# Reading a nanobody interface on a bacterial HAD family hydrolase

The target was a bacterial HAD family hydrolase: MYKLAIFDFDGTLVDSAPGIIDVMRQVVIEYDLHEDILTKWRDLVGVPLGKQMEIIFPNHSEEFWLEVADRYRAIYDGKTIEICPLFPDLISMLNSLRDAGIKISIASSKRRPLIEVVLDHHELSPYFEVVVGANDITHHKPHPESVHHTIKLLGVQHSDTVVIGDSIYDLEMARNAGVDAIGVTTGIHSKDILITADPLYIVDSLDDVARIILNGRSQKLA

The starting binder was this nanobody: EVQLVESGGGLVQPGGSLTLSCAASGFTFSDSHMAWYRQAPGKKRELVAAILDNGAANYMDSVKGRFTISRDNAKNSVYLQMNSLRAEDTAVYYCARRDGVRPGYTSWGQGTLVTVSS

Modelled complex:
Amino acid sequence: MYKLAIFDFDGTLVDSAPGIIDVMRQVVIEYDLHEDILTKWRDLVGVPLGKQMEIIFPNHSEEFWLEVADRYRAIYDGKTIEICPLFPDLISMLNSLRDAGIKISIASSKRRPLIEVVLDHHELSPYFEVVVGANDITHHKPHPESVHHTIKLLGVQHSDTVVIGDSIYDLEMARNAGVDAIGVTTGIHSKDILITADPLYIVDSLDDVARIILNGRSQKLA
Amino acid sequence: EVQLVESGGGLVQPGGSLTLSCAASGFTFSDSHMAWYRQAPGKKRELVAAILDNGAANYMDSVKGRFTISRDNAKNSVYLQMNSLRAEDTAVYYCARRDGVRPGYTSWGQGTLVTVSS
Repeated sequence: MYKLAIFDFDGTLVDSAPGIIDVMRQVVIEYDLHEDILTKWRDLVGVPLGKQMEIIFPNHSEEFWLEVADRYRAIYDGKTIEICPLFPDLISMLNSLRDAGIKISIASSKRRPLIEVVLDHHELSPYFEVVVGANDITHHKPHPESVHHTIKLLGVQHSDTVVIGDSIYDLEMARNAGVDAIGVTTGIHSKDILITADPLYIVDSLDDVARIILNGRSQKLA
Repeated sequence: EVQLVESGGGLVQPGGSLTLSCAASGFTFSDSHMAWYRQAPGKKRELVAAILDNGAANYMDSVKGRFTISRDNAKNSVYLQMNSLRAEDTAVYYCARRDGVRPGYTSWGQGTLVTVSS
């Protein structure tokens, strides 16, 4: 049985991809950018915002990267609650894992205070042992630092840990940390993209995540 | 030692206004994310508004447009301007700060009572 489940936040626990894409679209329109910038940018959900700017604007100055990132944050940060509605099976999944004694944590490229505002609004904070956001680590996904940090804080083993996420950055982070991974199709990356990171499973719902976590660990022991 | 001291509560008529203040000490205030919570009798404590280190604010739906959270980093203070007050806003209001990555490490003030009645 797994002892620790580490979840991405956006597109995994909360149905935020549409709202994130809307903020990205607003920035693209305001800066009169080509529409293919939006296509490139949306695939980077799960990457820290500063790094997103470097990837989508490789021929622009650092000053431009900072300006666009600041504008994105000016639109996004005050709308965090509205952008982050819960998936309908989130609470059911959290209860299933908690009732089985599985520790639940978050590893996200989002700043921790933004995550905390959403969790507090929905009264979900008691489910989580640790919340690691972008501001809590030095090396970001797909680097395994967030996973190693969480495991150390909770005193569990890597062999008892599973990572759940909607992007290849989550799945690659798990591989780089030496832990099992479950992909979900609820967010930004399609099943075809998620397969390229070779996760143990790809599922379409959080209830399915719970079933795999509760059953898959038992089958490993057999 | 982290200390959060609320003030500014009182009795106000429906439609009235109050400003709550929270004086903070014992931590690096300018790097901190702060919030106001409230608790009505017999109810769970609920988030009212949060303010990030960069000044971005988030509000519960029932107070959006009526309440404004703000901060003054020079005075280590957080404020809640409450306008168009309603009877359902009656509660003890708490200033709060999260202490690190573990959700159970929230620092709370003692609270200040706001009563909205005619």

The site spanned target helices around D77 and P113–H121, and a strand at V130–V132. The nanobody's CDR2 faced D77 and P113, its framework met D120, and CDR3 lay along the strand. Numbering is sequential along each chain, not by an antibody scheme.

All structures and binding effects here were computed, and confirming them would take experiments. Each mutant was built from and compared with the reference, the best design up to that point.

## CDR1 and CDR2 against the helices

The first edit, L52→F, replaced a CDR2 leucine resting on the target's D77, P113 and L114. Predicted affinity was essentially unchanged, and the reference stayed. The ring kept those contacts and reached V117, so the larger side chain apparently fitted without adding much.

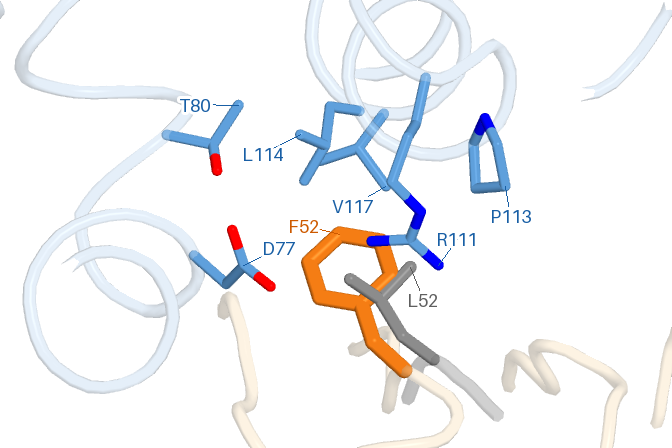
L52→F beside target D77, P113, L114 and V117, with the old side chain gray, the new one orange and target residues blue. The close-ups each come from a single predicted structure, whose polar contacts are dashed; some don't hold up in repeat predictions, and the text doesn't count them.

In CDR1, H33→L replaced a histidine lying against target P113. The calculation disfavored it. Leucine touched both P113 and V117, but binder L52 lost its contact with target D77, which may have outweighed the gain.

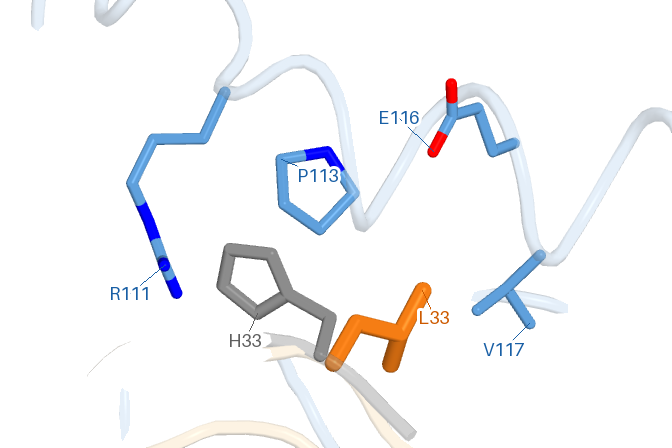
H33→L near target P113 and V117.

A56→R/Y59→I changed a CDR2 alanine touching target D77 and a tyrosine grazing I81. Predicted affinity was far lower. No reliable binding pose emerged. Arginine may have been too bulky for the alanine's place, but neither edit was tested alone.

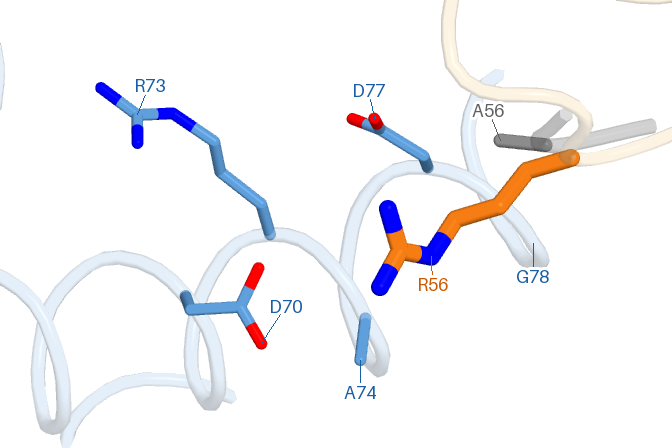
A56→R near target R73, D77 and G78.

## The charged contacts

In CDR3, R98→Y/G100→Y replaced an arginine that touched target E116 and formed a salt bridge with D120, and a glycine whose backbone hydrogen-bonded to R112. The pair was predicted to be very harmful. The nanobody could not be placed with confidence, perhaps because of the missing charge, crowding by the rings, or both.

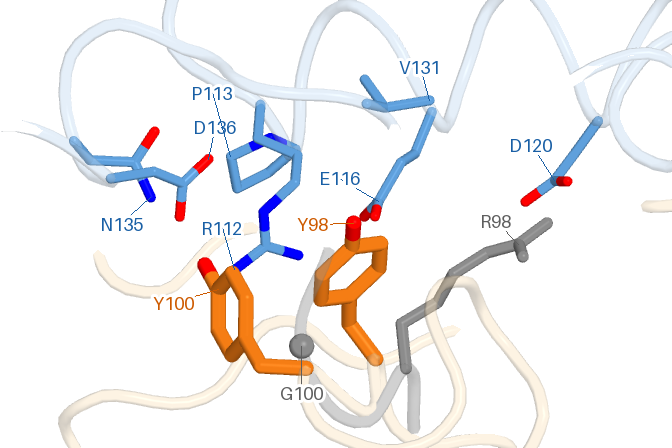
R98→Y/G100→Y laid onto the reference pose, near target R112, E116 and D120.

D53→M exchanged the CDR2 aspartate that paired with target R111. This single edit was predicted to diminish binding sharply. It left no dependable pose to inspect, but methionine cannot form a salt bridge, which suggests that the charge mattered.

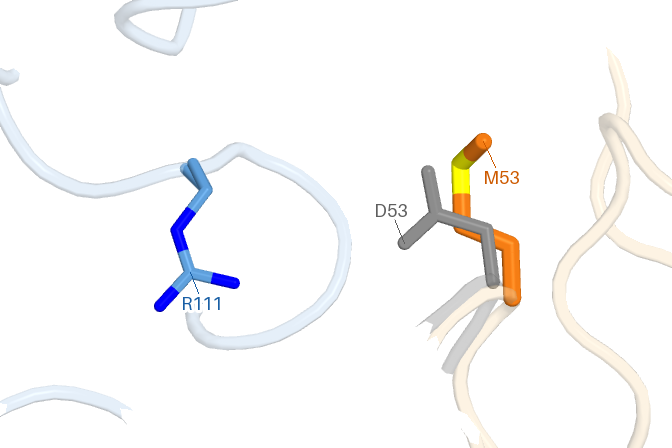
D53→M beside target R111.

## The CDR3 strand pairing and the P113 patch

L52→F/V101→I combined the earlier edit over target P113 with one in CDR3, where valine touched target R112, V130, V131 and D136. Predicted affinity was higher, and this mutant became the reference. F52 again reached target V117, while I101 kept a backbone hydrogen bond to V131 and extended to L153. Since L52→F alone had been neutral, the isoleucine or the combination probably made the difference.

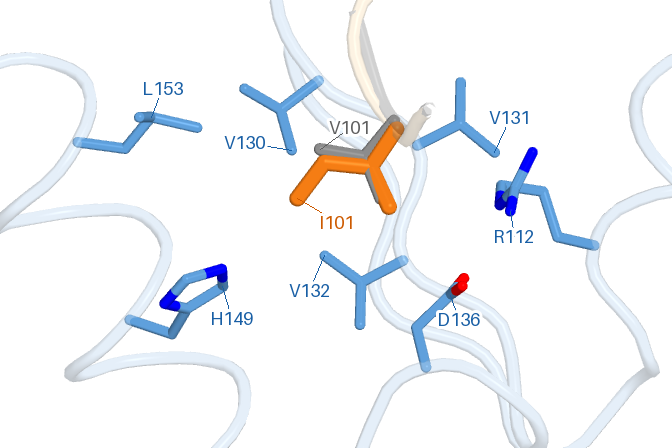
V101→I among target R112, V130, V131, D136 and L153.

I101→V/T106→I shortened that isoleucine, which touched target L153, and replaced a CDR3 threonine with no lasting target contact. The calculation favored the pair, and the reference now carried F52, V101 and I106. Valine nestled against target V130, V131, V132 and D136, while I106 found no consistent partner. These contacts offered no clear explanation.

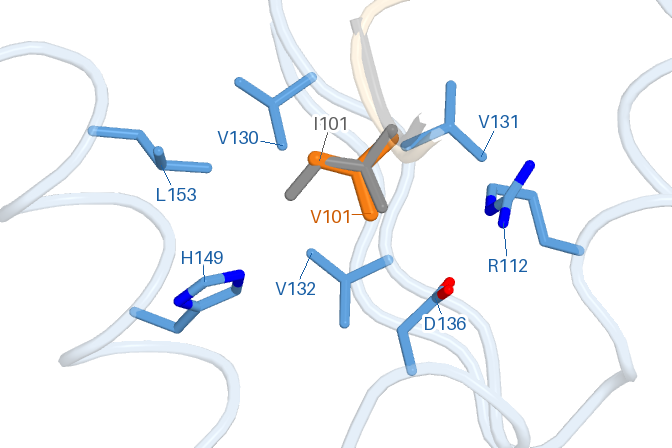
I101→V against target V130, V131, V132 and D136.

H33→L was then tried on this reference, where the histidine touched target P113 and hydrogen-bonded to R111. It was predicted to be harmless but no help, and was not kept. Leucine again met P113 and V117. Its earlier cost seems to have depended on its surroundings, possibly the residue at binder position 52.

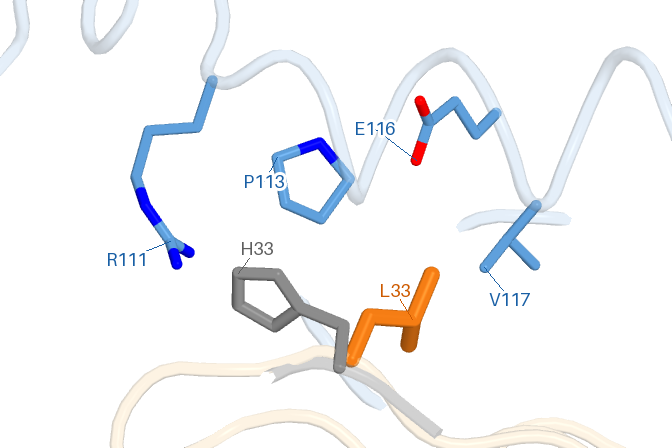
H33→L with target R111, P113 and V117.

V101→I, now alone, enlarged the valine lying along target V130–V132. Predicted affinity hardly moved, so valine stayed. Isoleucine reached target R112 and L153 in place of packing against V131 and V132, and the backbone bond survived. The two residues looked interchangeable here, which points to T106→I as the likelier source of the preceding gain.

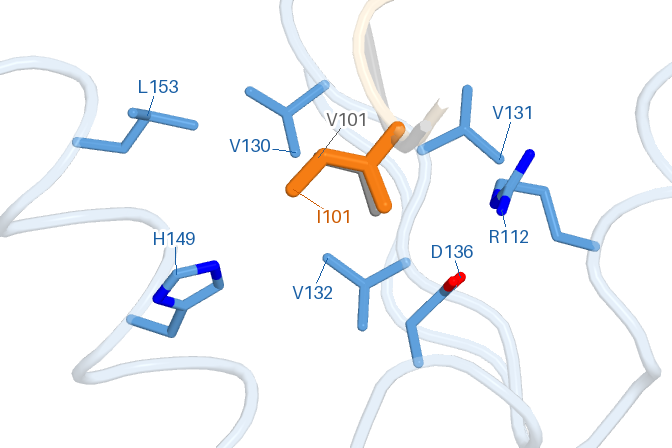
V101→I between target R112, V130 and L153.

## The surface around I81

N58→F/P103→R replaced a CDR2 asparagine that hydrogen-bonded to the target backbone at D77, T80 and I81, and a CDR3 proline resting on F128 and V131. The calculation strongly disfavored this mutant. F58 still touched target I81 and V117 but made none of those hydrogen bonds, while R103 engaged target P126 and formed a salt bridge with E129. The new contacts apparently could not replace the old, though either edit could have been responsible.

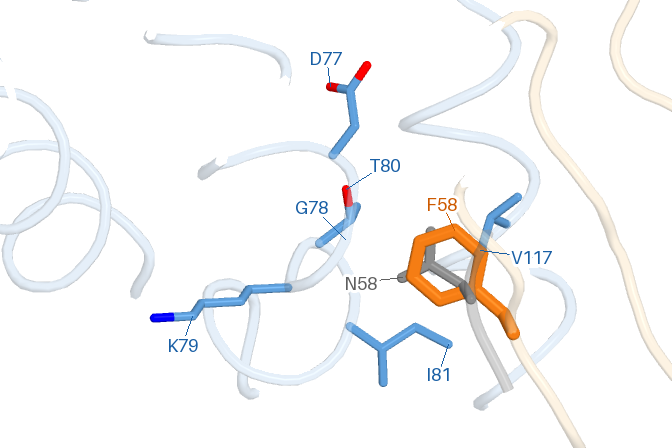
N58→F beside target D77, T80, I81 and V117.

A50→Y/Y59→Q altered CDR2 residues that only brushed target V117 and I81, respectively. Predicted affinity was much lower. Y50 lay against both target residues and Q59 made no lasting contact, while framework residues Y37 and L47 lost their packing against target D120. The added ring may have nudged the framework away, although the loss of Y59 could also have mattered.

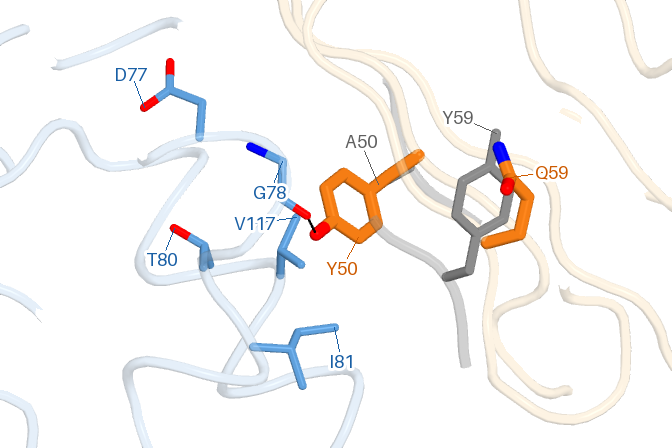
A50→Y/Y59→Q near target I81 and V117.

## Across CDR2 and CDR3

F52→L/R102→W changed the ring covering target P113, L114 and V117, and an arginine hydrogen-bonded to the backbone of target L153. Together they were predicted to diminish binding. L52 fell short of V117, and binder N58 lost its bond to target I81. W102 traded the arginine's hydrogen bond for nonpolar contact with target V130, L153 and L154. This mutant alone could not separate the two effects.

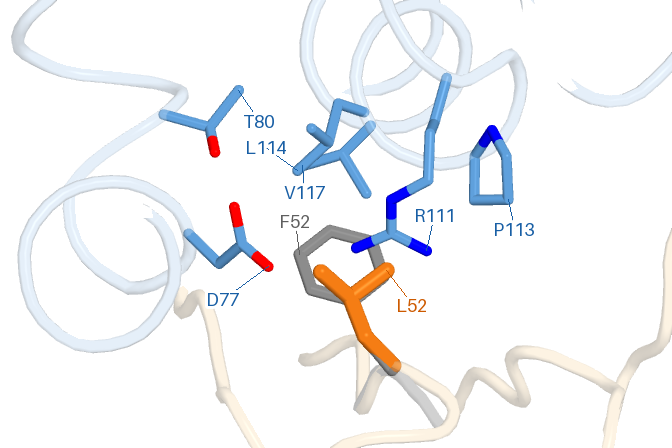
F52→L over target D77, P113, L114 and V117.

F52→H/R98→N replaced the same ring along with the arginine paired with target D120. The result was heavily disfavored by the calculation. No trustworthy pose was found. Histidine is more polar than phenylalanine and may suit the patch poorly, and asparagine cannot supply a salt bridge. Both mutants lacking R98 fared badly, but each carried another edit.

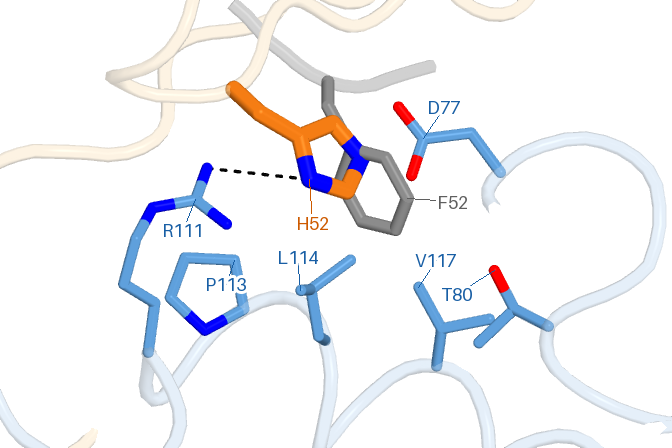
F52→H near target P113, L114 and V117.

R102→W by itself replaced the arginine bonded to target L153. Predicted affinity stayed level, and the reference kept its arginine. Tryptophan again covered target V130, L153 and L154, plausibly a fair exchange for the hydrogen bond. That made F52→L the likelier cause of the loss when the two were combined.

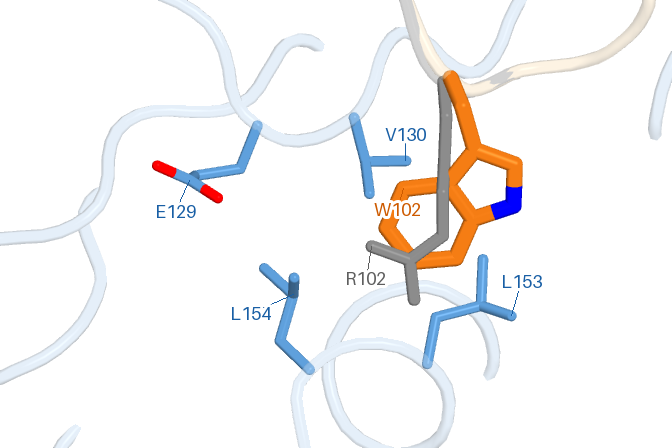
R102→W beside target V130, L153 and L154.

N54→D changed a CDR2 asparagine that hydrogen-bonded to target D77. It was predicted to be severely harmful. The pose was too uncertain to read, but aspartate has nearly the same shape as asparagine, so the likely problem was swapping a hydrogen-bond donor for a negative charge beside another acid.

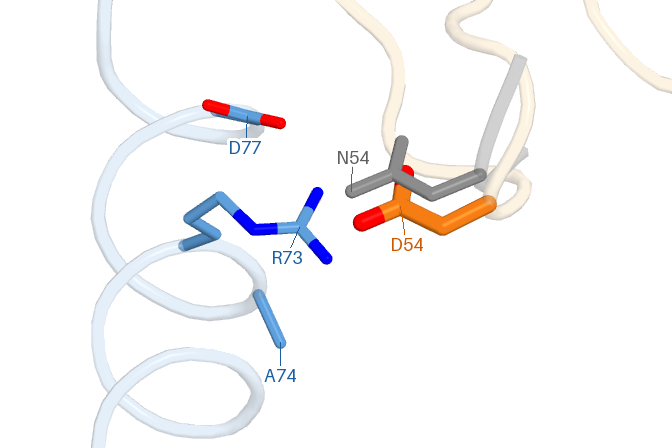
N54→D near target R73 and D77.

G104→S added a small side chain to a CDR3 glycine that had no persistent contact with the target. The edit was predicted to boost binding and joined the reference. Serine had no regular partner either, so the contacts did not explain the gain. It may have made the loop less flexible.

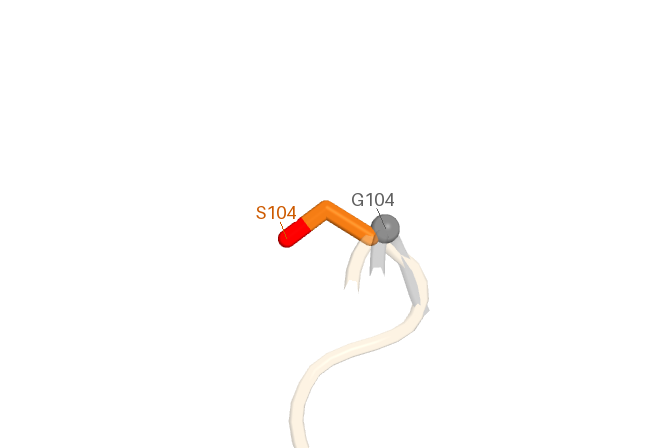
G104→S, with no target residue close enough to be drawn.

## What the interface asks of a binder

The best design carried L52→F/G104→S/T106→I, with a confidently modelled interface and far higher predicted affinity than the start. Its sequence was: EVQLVESGGGLVQPGGSLTLSCAASGFTFSDSHMAWYRQAPGKKRELVAAIFDNGAANYMDSVKGRFTISRDNAKNSVYLQMNSLRAEDTAVYYCARRDGVRPSYISWGQGTLVTVSS

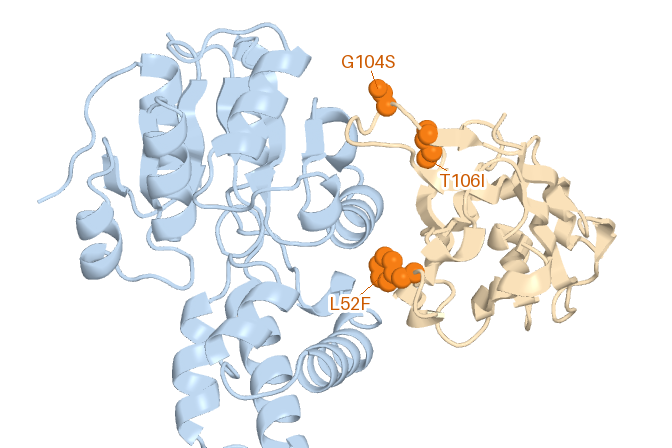
The whole final complex, with the target pale blue, the binder pale orange and side chains that differ from the start as orange spheres.

Against the helices, the predictions favor a nonpolar aromatic ring at binder position 52, covering target P113, L114 and V117. Around it they favor well-matched polar groups: an acid at 53 for target R111 and R73, and a neutral hydrogen-bond donor at 54 for D77. Binder N58, bonded to the target backbone, and R98, paired with target D120, also look worth keeping, although they were changed only alongside other residues.

Along the strand, the predictions accept valine or isoleucine at binder position 101, with its backbone bonded to target V131, and arginine or tryptophan at 102. They favor serine at 104 and probably isoleucine at 106, even without steady target contact. They argue against removing the charge at 53 or putting an acid at 54 and, less certainly, against bulky residues at 50, 56, 58 or 100.